# Changes to a minibinder for an actinomycete decarboxylase domain

The target is an Orn/Lys/Arg decarboxylase C-terminal domain-containing protein from Actinomycetes.

Target sequence: MLGTEASHDLDRLQVLIDVSATGTSGYQARDWLREHRCLDVGLADHRRVLATLSFSDDSSTADRLLDALRGWRSAAACFEPPAPICLPSPRDLQLDSVQLPRDAFFGATEMVAASRAGGRIAAEQITPYPPGVPAVVPGERLTPAVIDYLRSGLSAGMVLPDATDSTLEHIRVVA

Starting binder: SNRKVLDVPYRDEENGYEFFARMTMEKGRRPFLYILLGDYDYKDPKGVKAHEKFEDLLKEELKEFLKKNR

Predicted complex (target, then binder):
């Protein structure tokens, strides 16, 4: 029955859960959900968890998910607050585009220490996973706020596969 | 036609607790569900009740959405 192959993607649901309102981190929620609800949680950041669920038996899956969320919300009150992460405002993440991306990417560049990169123009894309959305694209002016966000995230499990230096000790900037 | 979206907003008008979910289905991509777990305090019975209402609403909406788009 080849028609069932077309519906196979509907059997696998990606669920992104924002837990920031609980006063805890996505990392804390991930660990708790894995341990206490056996939920398949692969990725987390300081605010969110990403789970993969079977969707083929929908009402039982939804019940499991919502029970898990209620359980986490109740348990969160007993957790120590996470170490502070430098959480930028949405405005802090909206960087000024001051050069065309291709000019910044292909022009003269240098690596500078992250502590000295504020105010420089990025010459690379930096994409935190999670969530997999670029925080910096070439041609944008770096700010201390976005740098602090990215560096604090690394110690909390964020990965930066697009960055030239995935440890972000140095950042590629326009020379 | 190629992309189907379900939004499930819920707001407890009396206390201002807000919840949101969005379910997206598109051919060639895995179904995606975003949930904002709300800003309610679990120690506040009004917030817990609001979350339970959101749970019931989300369950019913997802059930109908899947039935409609299978």
């Amino acid at each position: 029955m080849l028609g069932t192959e077309a519906s196979h993607d509907l059997d696998r649901l990606q669920v992104l859960i924002d837990v920031s309102a609980t006063g805890t981190s996505g990392y804390q929620a991930r660990d708790w959900l894995r341990e206490h609800r056996c939920l398949d949680v692969g990725l987390a950041d300081h605010r969110r968890v990403l789970a993969t669920l079977s969707f083929s038996d929908d009402s039982s899956t939804a019940d499991r998910l919502l029970d898990a969320l209620r359980g986490w919300r109740s348990a969160a009150a007993c957790f120590e607050p996470p170490a502070p992460i430098c959480l930028p405002s949405p405005r802090d993440l909206q960087l000024d585009s001051v050069q065309l991306p291709r000019d910044a990417f292909f022009g003269a560049t240098e690596m500078v220490a992250a502590s000295r990169a504020g105010g420089r123009i990025a010459a690379e894309q930096i994409t935190p996973y999670p969530p997999g959305v670029p925080a910096v694209v070439p041609g944008e002016r770096l700010t201390p706020a976005v740098i602090d966000y990215l560096r604090s995230g690394l110690s909390a499990g964020m990965v930066l596969p697009d960055a030239t230096d995935s440890t972000l000790e140095h950042i590629r900037v326009v020379a | 036609s190629n992309r189907k979206v379900l939004d499930v907003p819920y707001r407890d008008e009396e206390n201002g607790y807000e919840f949101f979910a969005r379910m997206t289905m598109e051919k060639g991509r895995r179904p995606f569900l975003y949930i904002l777990l709300g800003d309610y305090d679990y120690k506040d019975p009004k917030g817990v009740k609001a979350h339970e209402k959101f749970e019931d609403l989300l369950k019913e909406e997802l059930k109908e959405f899947l039935k409609k788009n299978r």

All structures and binding effects described here are computed predictions, not experimental findings.

## Y34S/Y40N

Y34S/Y40N is predicted to stabilize the complex. Binder Y34, on a strand, lies against target L16 and D18, whereas serine only grazes L16. Loop residue Y40 leaves target R73, and its replacement brushes A21 and T22. Binder L37 and Y42 now reach target W72 and binder R30 pairs with D9, although binder I35 loses V15 and L65 and binder R70 loses its salt bridge to D58. Smaller side chains may let the binder settle differently, but neither change is isolated. This mutant becomes the current lead.

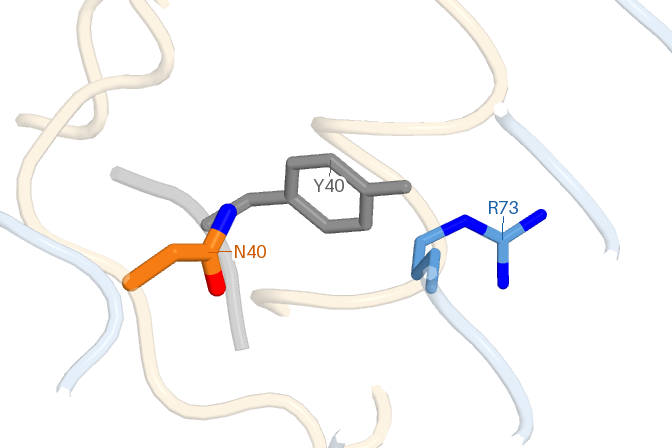
Y40N near target R73, with the old side chain gray, the new one orange and target residues blue. Throughout, dashed lines are the polar contacts of just the one model drawn; the discussion ignores those that don't recur across predictions.

## R29Y/F32T

R29Y/F32T is expected to reduce affinity sharply. In the current lead, binder loop residue R29 only skims target L10, while F32 covers Q14 and L16. Losing that aromatic cover is a plausible cause, but the mutant cannot be placed reliably, so its contacts are unknown.

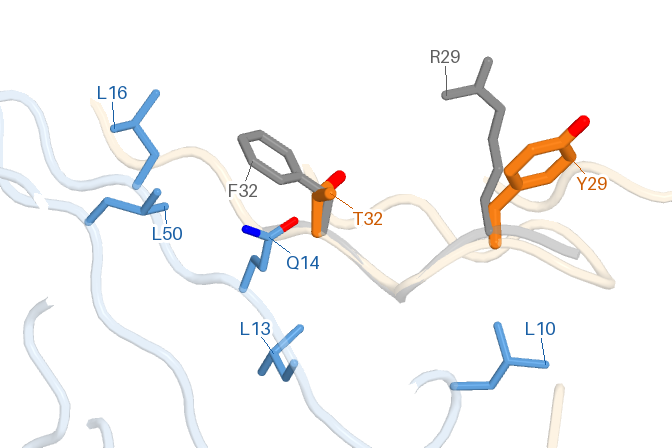
R29Y/F32T laid onto the lead's pose, near target L10, Q14 and L16.

## R29Y/L33Q

With R29Y/L33Q, binding is predicted to weaken greatly, and the pose is again uncertain. Binder L33 makes backbone hydrogen bonds to target Q14 and L16 and rests its side chain on V15, a greasy setting for glutamine. R29Y is shared with the previous mutant, however, and could account for both results.

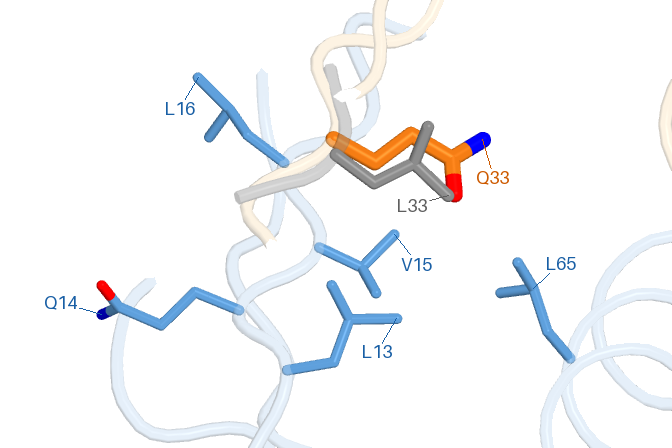
L33Q laid onto the lead's pose, beside target Q14, V15 and L16.

## D56Y

D56Y is predicted to destabilize the complex severely. From the binder's helix, D56 forms a salt bridge with target R70; tyrosine finds no lasting partner. Binder L58 picks up target L66, but that apparently cannot replace the charge pair.

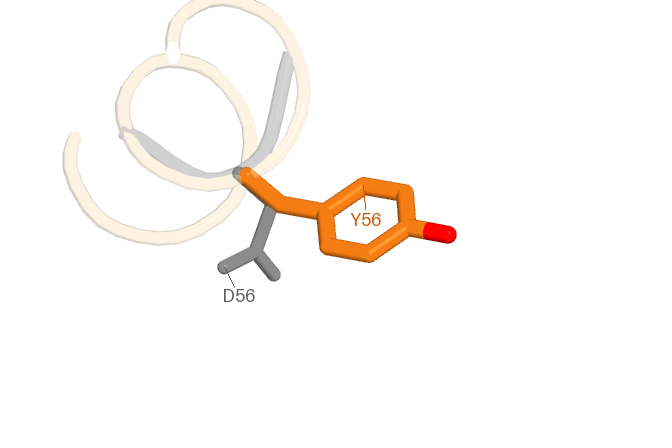
D56Y with the old binder laid onto the new pose and no target residue close enough to draw.

## H51D/K59R

A large loss of affinity is expected for H51D/K59R. Binder H51 touches target L69 and hydrogen-bonds to R73; aspartate forms a salt bridge with R73 but gives up L69. Arginine at binder position 59 behaves like the lysine, pairing with target D63, touching L66 and sitting near the like-charged R70. The pose shifts, trading several contacts, and binder L37 loses target T22 and W72. A new salt bridge evidently does not guarantee a better fit.

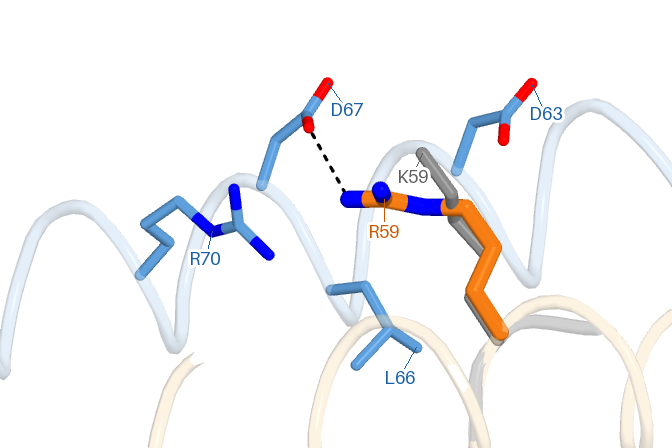
K59R near target D63, L66 and R70, with the old binder laid onto the new pose.

## L36H

L36H is predicted to weaken binding. On the binder strand, leucine lies against target D18, which histidine hardly reaches. Binder R70 regains its bridge to D58, but L37 and Y42 lose target W72, and Y42 also loses A77. Leucine may therefore help seat the neighbouring loop.

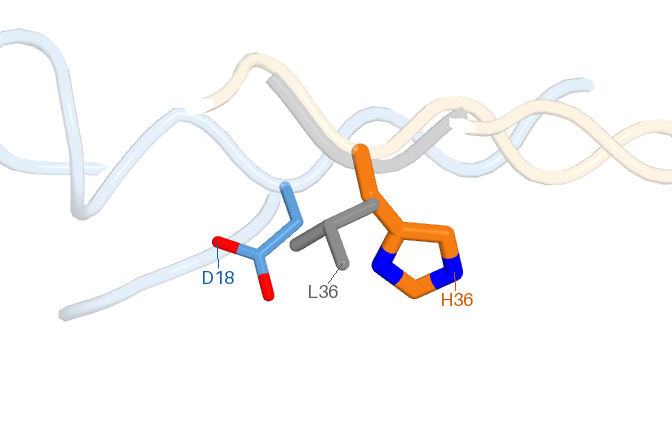
L36H beside target D18.

## L36P/P45E

L36P/P45E is expected to reduce affinity considerably. Proline at binder position 36 also keeps little contact with target D18, and it probably distorts the strand. Neither residue at helix position 45 engages the target consistently. Binder Y42 moves from target W72 and A76 toward A21, so both replacements of L36 coincide with a disturbed Y42.

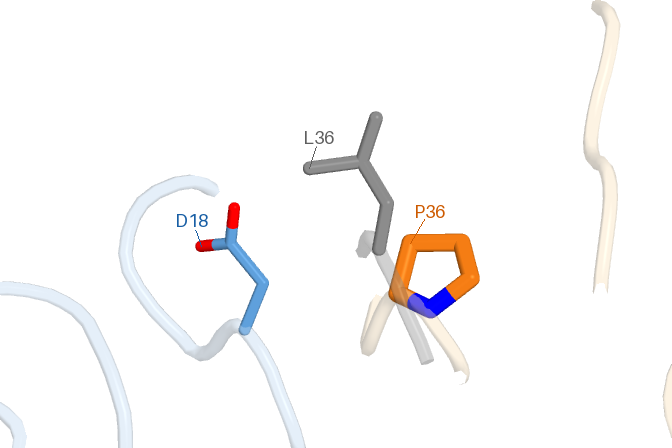
L36P beside target D18.

## R30I/P31V

For R30I/P31V, the prediction is a much less stable complex with no dependable pose. Binder R30 holds target D9 by a salt bridge and a hydrogen bond to its backbone, and lies along R12 and Q14. P31 bonds to the Q14 backbone and touches F55. Isoleucine cannot supply arginine's polar interactions, and valine may loosen the loop leading into the strand.

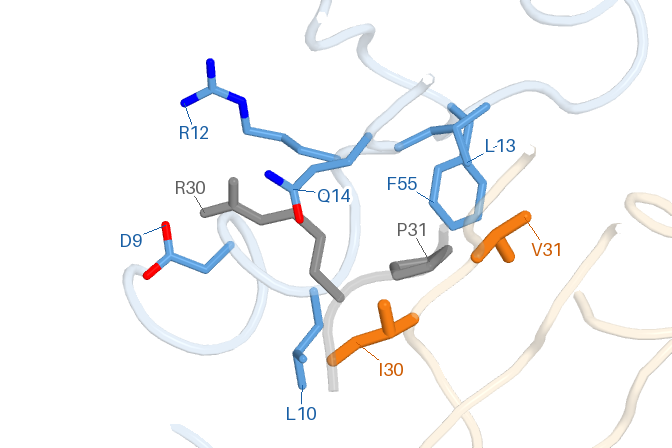
R30I/P31V laid onto the lead's pose, near target D9, R12, Q14 and F55.

## E52D/R70T

E52D/R70T is predicted to weaken binding substantially. The shorter acid on the binder helix keeps its salt bridge to target R73 and adds target R70. The binder's own terminal R70 touches target D57 and bonds to the S56 backbone, whereas threonine touches F55 instead. The binder's R30 bridge to D9 and its L37 and Y42 contacts with W72 also vanish, perhaps outweighing the added charge pair.

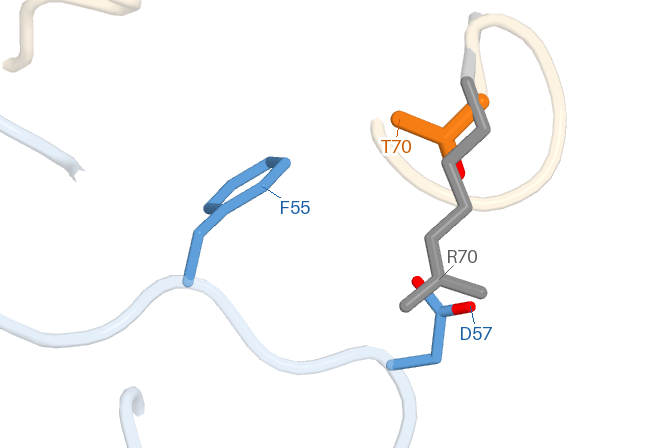
R70T near target F55 and D57, with the old binder laid onto the new pose.

## H51R

Affinity is expected to fall steeply with H51R. The arginine bonds to the backbone of target L69 but brings positive charge next to R73. Binder L37 and Y42 lose target W72, and Y42 also leaves R73. Repulsion may contribute, but the aspartate mutant also fared badly, which suggests that histidine's shape and packing matter too.

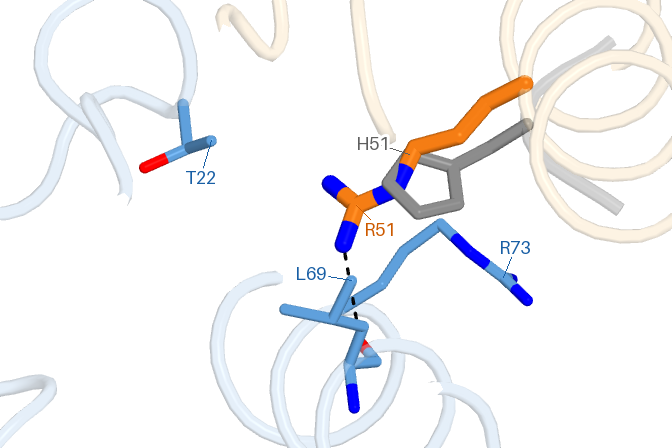
H51R among target T22, L69 and R73.

## P31R/L66F

P31R/L66F is predicted to destabilize the complex markedly. Both binder positions keep target F55; the arginine retains the Q14 backbone bond and adds L13, while the phenylalanine, on the helix, adds T61. However, binder R30 loses target D9 and R12, and L37 loses T22. The extra bulk may displace these neighbours.

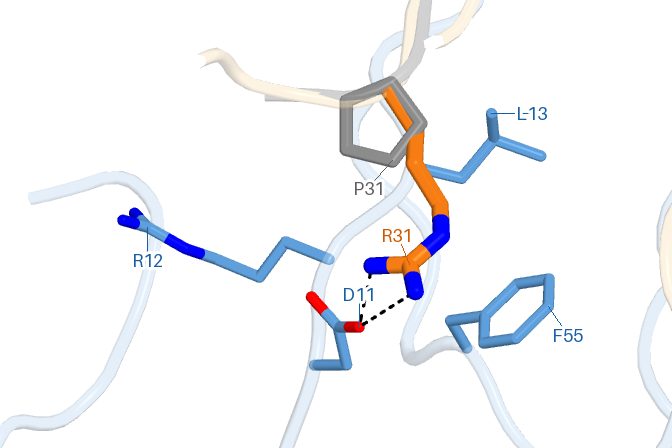
P31R near target R12, L13 and F55, with the old binder laid onto the new pose.

## Y42F

Y42F is expected to enhance affinity. The binder's ring sits among target T22, W72, R73, A76 and A77 both before and after, so the contacts alone do not explain the gain. Possibly this largely nonpolar site has no good partner for a hydroxyl. The change is carried into the current lead, alongside Y34S/Y40N.

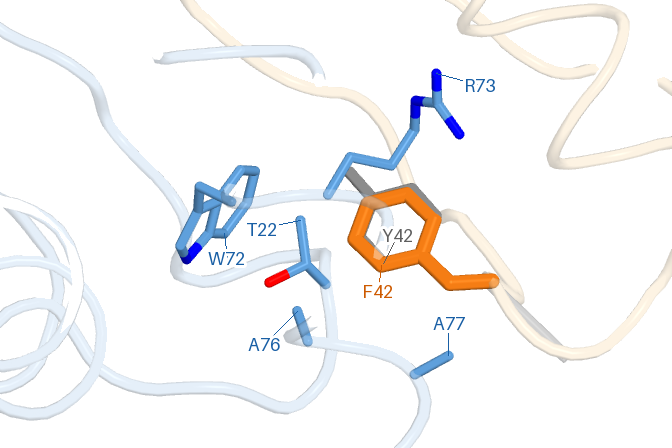
Y42F among target T22, W72, R73, A76 and A77, with the old binder laid onto the new pose.

## I35N/L62Y

Binding is predicted to weaken drastically with I35N/L62Y, which has no well-defined pose. Binder I35 makes backbone bonds to target L16 and D18 and leans on I17; helix residue L62 lightly meets A62, L65 and L66. A polar amide and a bulky ring may each suit this hydrophobic surface poorly.

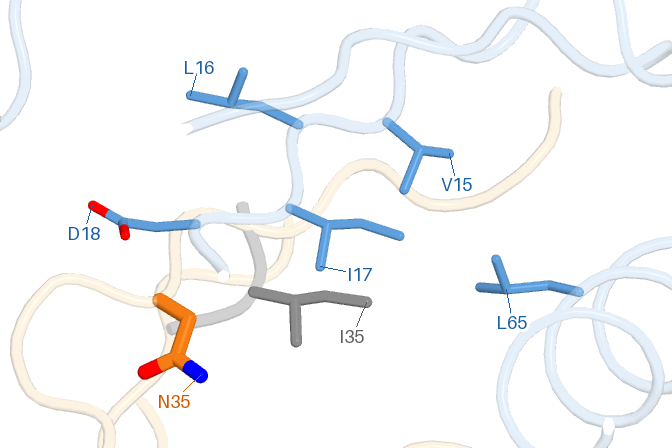
I35N laid onto the lead's pose, beside target L16, I17 and D18.

## F32L/E55N

F32L/E55N is expected to reduce affinity heavily, and its placement is likewise unreliable. It removes the binder's ring over target Q14 and L16, together with a helix glutamate that touches target L66 and forms salt bridges with R70 and R73. Either loss could be responsible, as F32 is never changed alone.

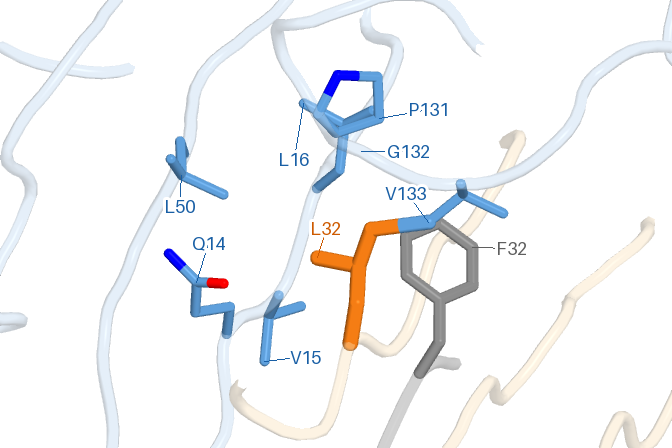
F32L near target Q14, V15 and L16.

## E18S/K59E

E18S/K59E is predicted to strengthen binding. Binder strand position 18 stays clear of the target with either residue. At position 59, glutamate keeps target L66 and turns a like-charge encounter with target R70 into a salt bridge, at the price of facing D63, the lysine's former partner. Binder E52 and L62 gain packing against target R73 and A62, respectively. The charge reversal is the likelier cause, though E18S may contribute. Both changes are kept.

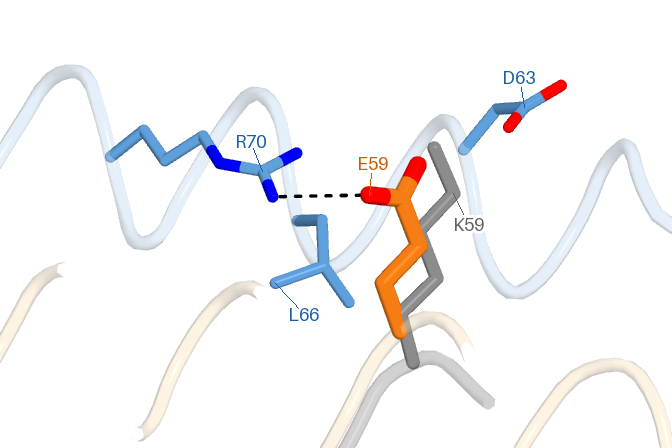
K59E among target D63, L66 and R70.

## What the target wants from a binder

The best design, Y34S/Y40N/Y42F/E18S/K59E, has a confidently modelled interface and is predicted to bind far more strongly than the starting binder.

Final binder: SNRKVLDVPYRDEENGYSFFARMTMEKGRRPFLSILLGDNDFKDPKGVKAHEKFEDLLEEELKEFLKKNR

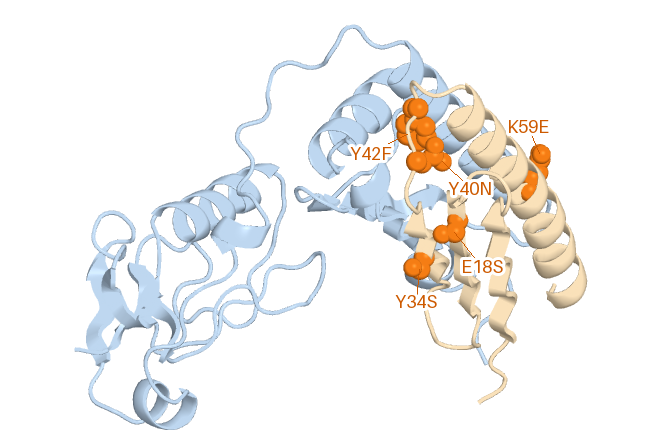
The final complex, with the target pale blue, the binder pale orange and the changed side chains as orange spheres.

The predictions favor a binder that pairs its backbone with target Q14, L16 and D18 through P31, L33, I35 and L37. They favor hydrophobic side chains at binder positions 32, 33 and 35 to 37, with R30 reaching target D9 and M23, M25, P31 and L66 around target F55. Small polar residues are accommodated at binder positions 34 and 40, and phenylalanine is preferred to tyrosine at 42, beside target W72.

On the binder helix, the predictions favor histidine at 51 and acids at 52, 55, 56 and 59, facing target R70 and R73, while K63 pairs with target D63. They argue against placing positive charge beside those arginines, removing their acidic partners, or putting proline or polar residues at the strand's hydrophobic positions, though much of this rests on paired changes. Above all, extra local contacts tend not to pay when the binder loses its hold on target D9 or W72.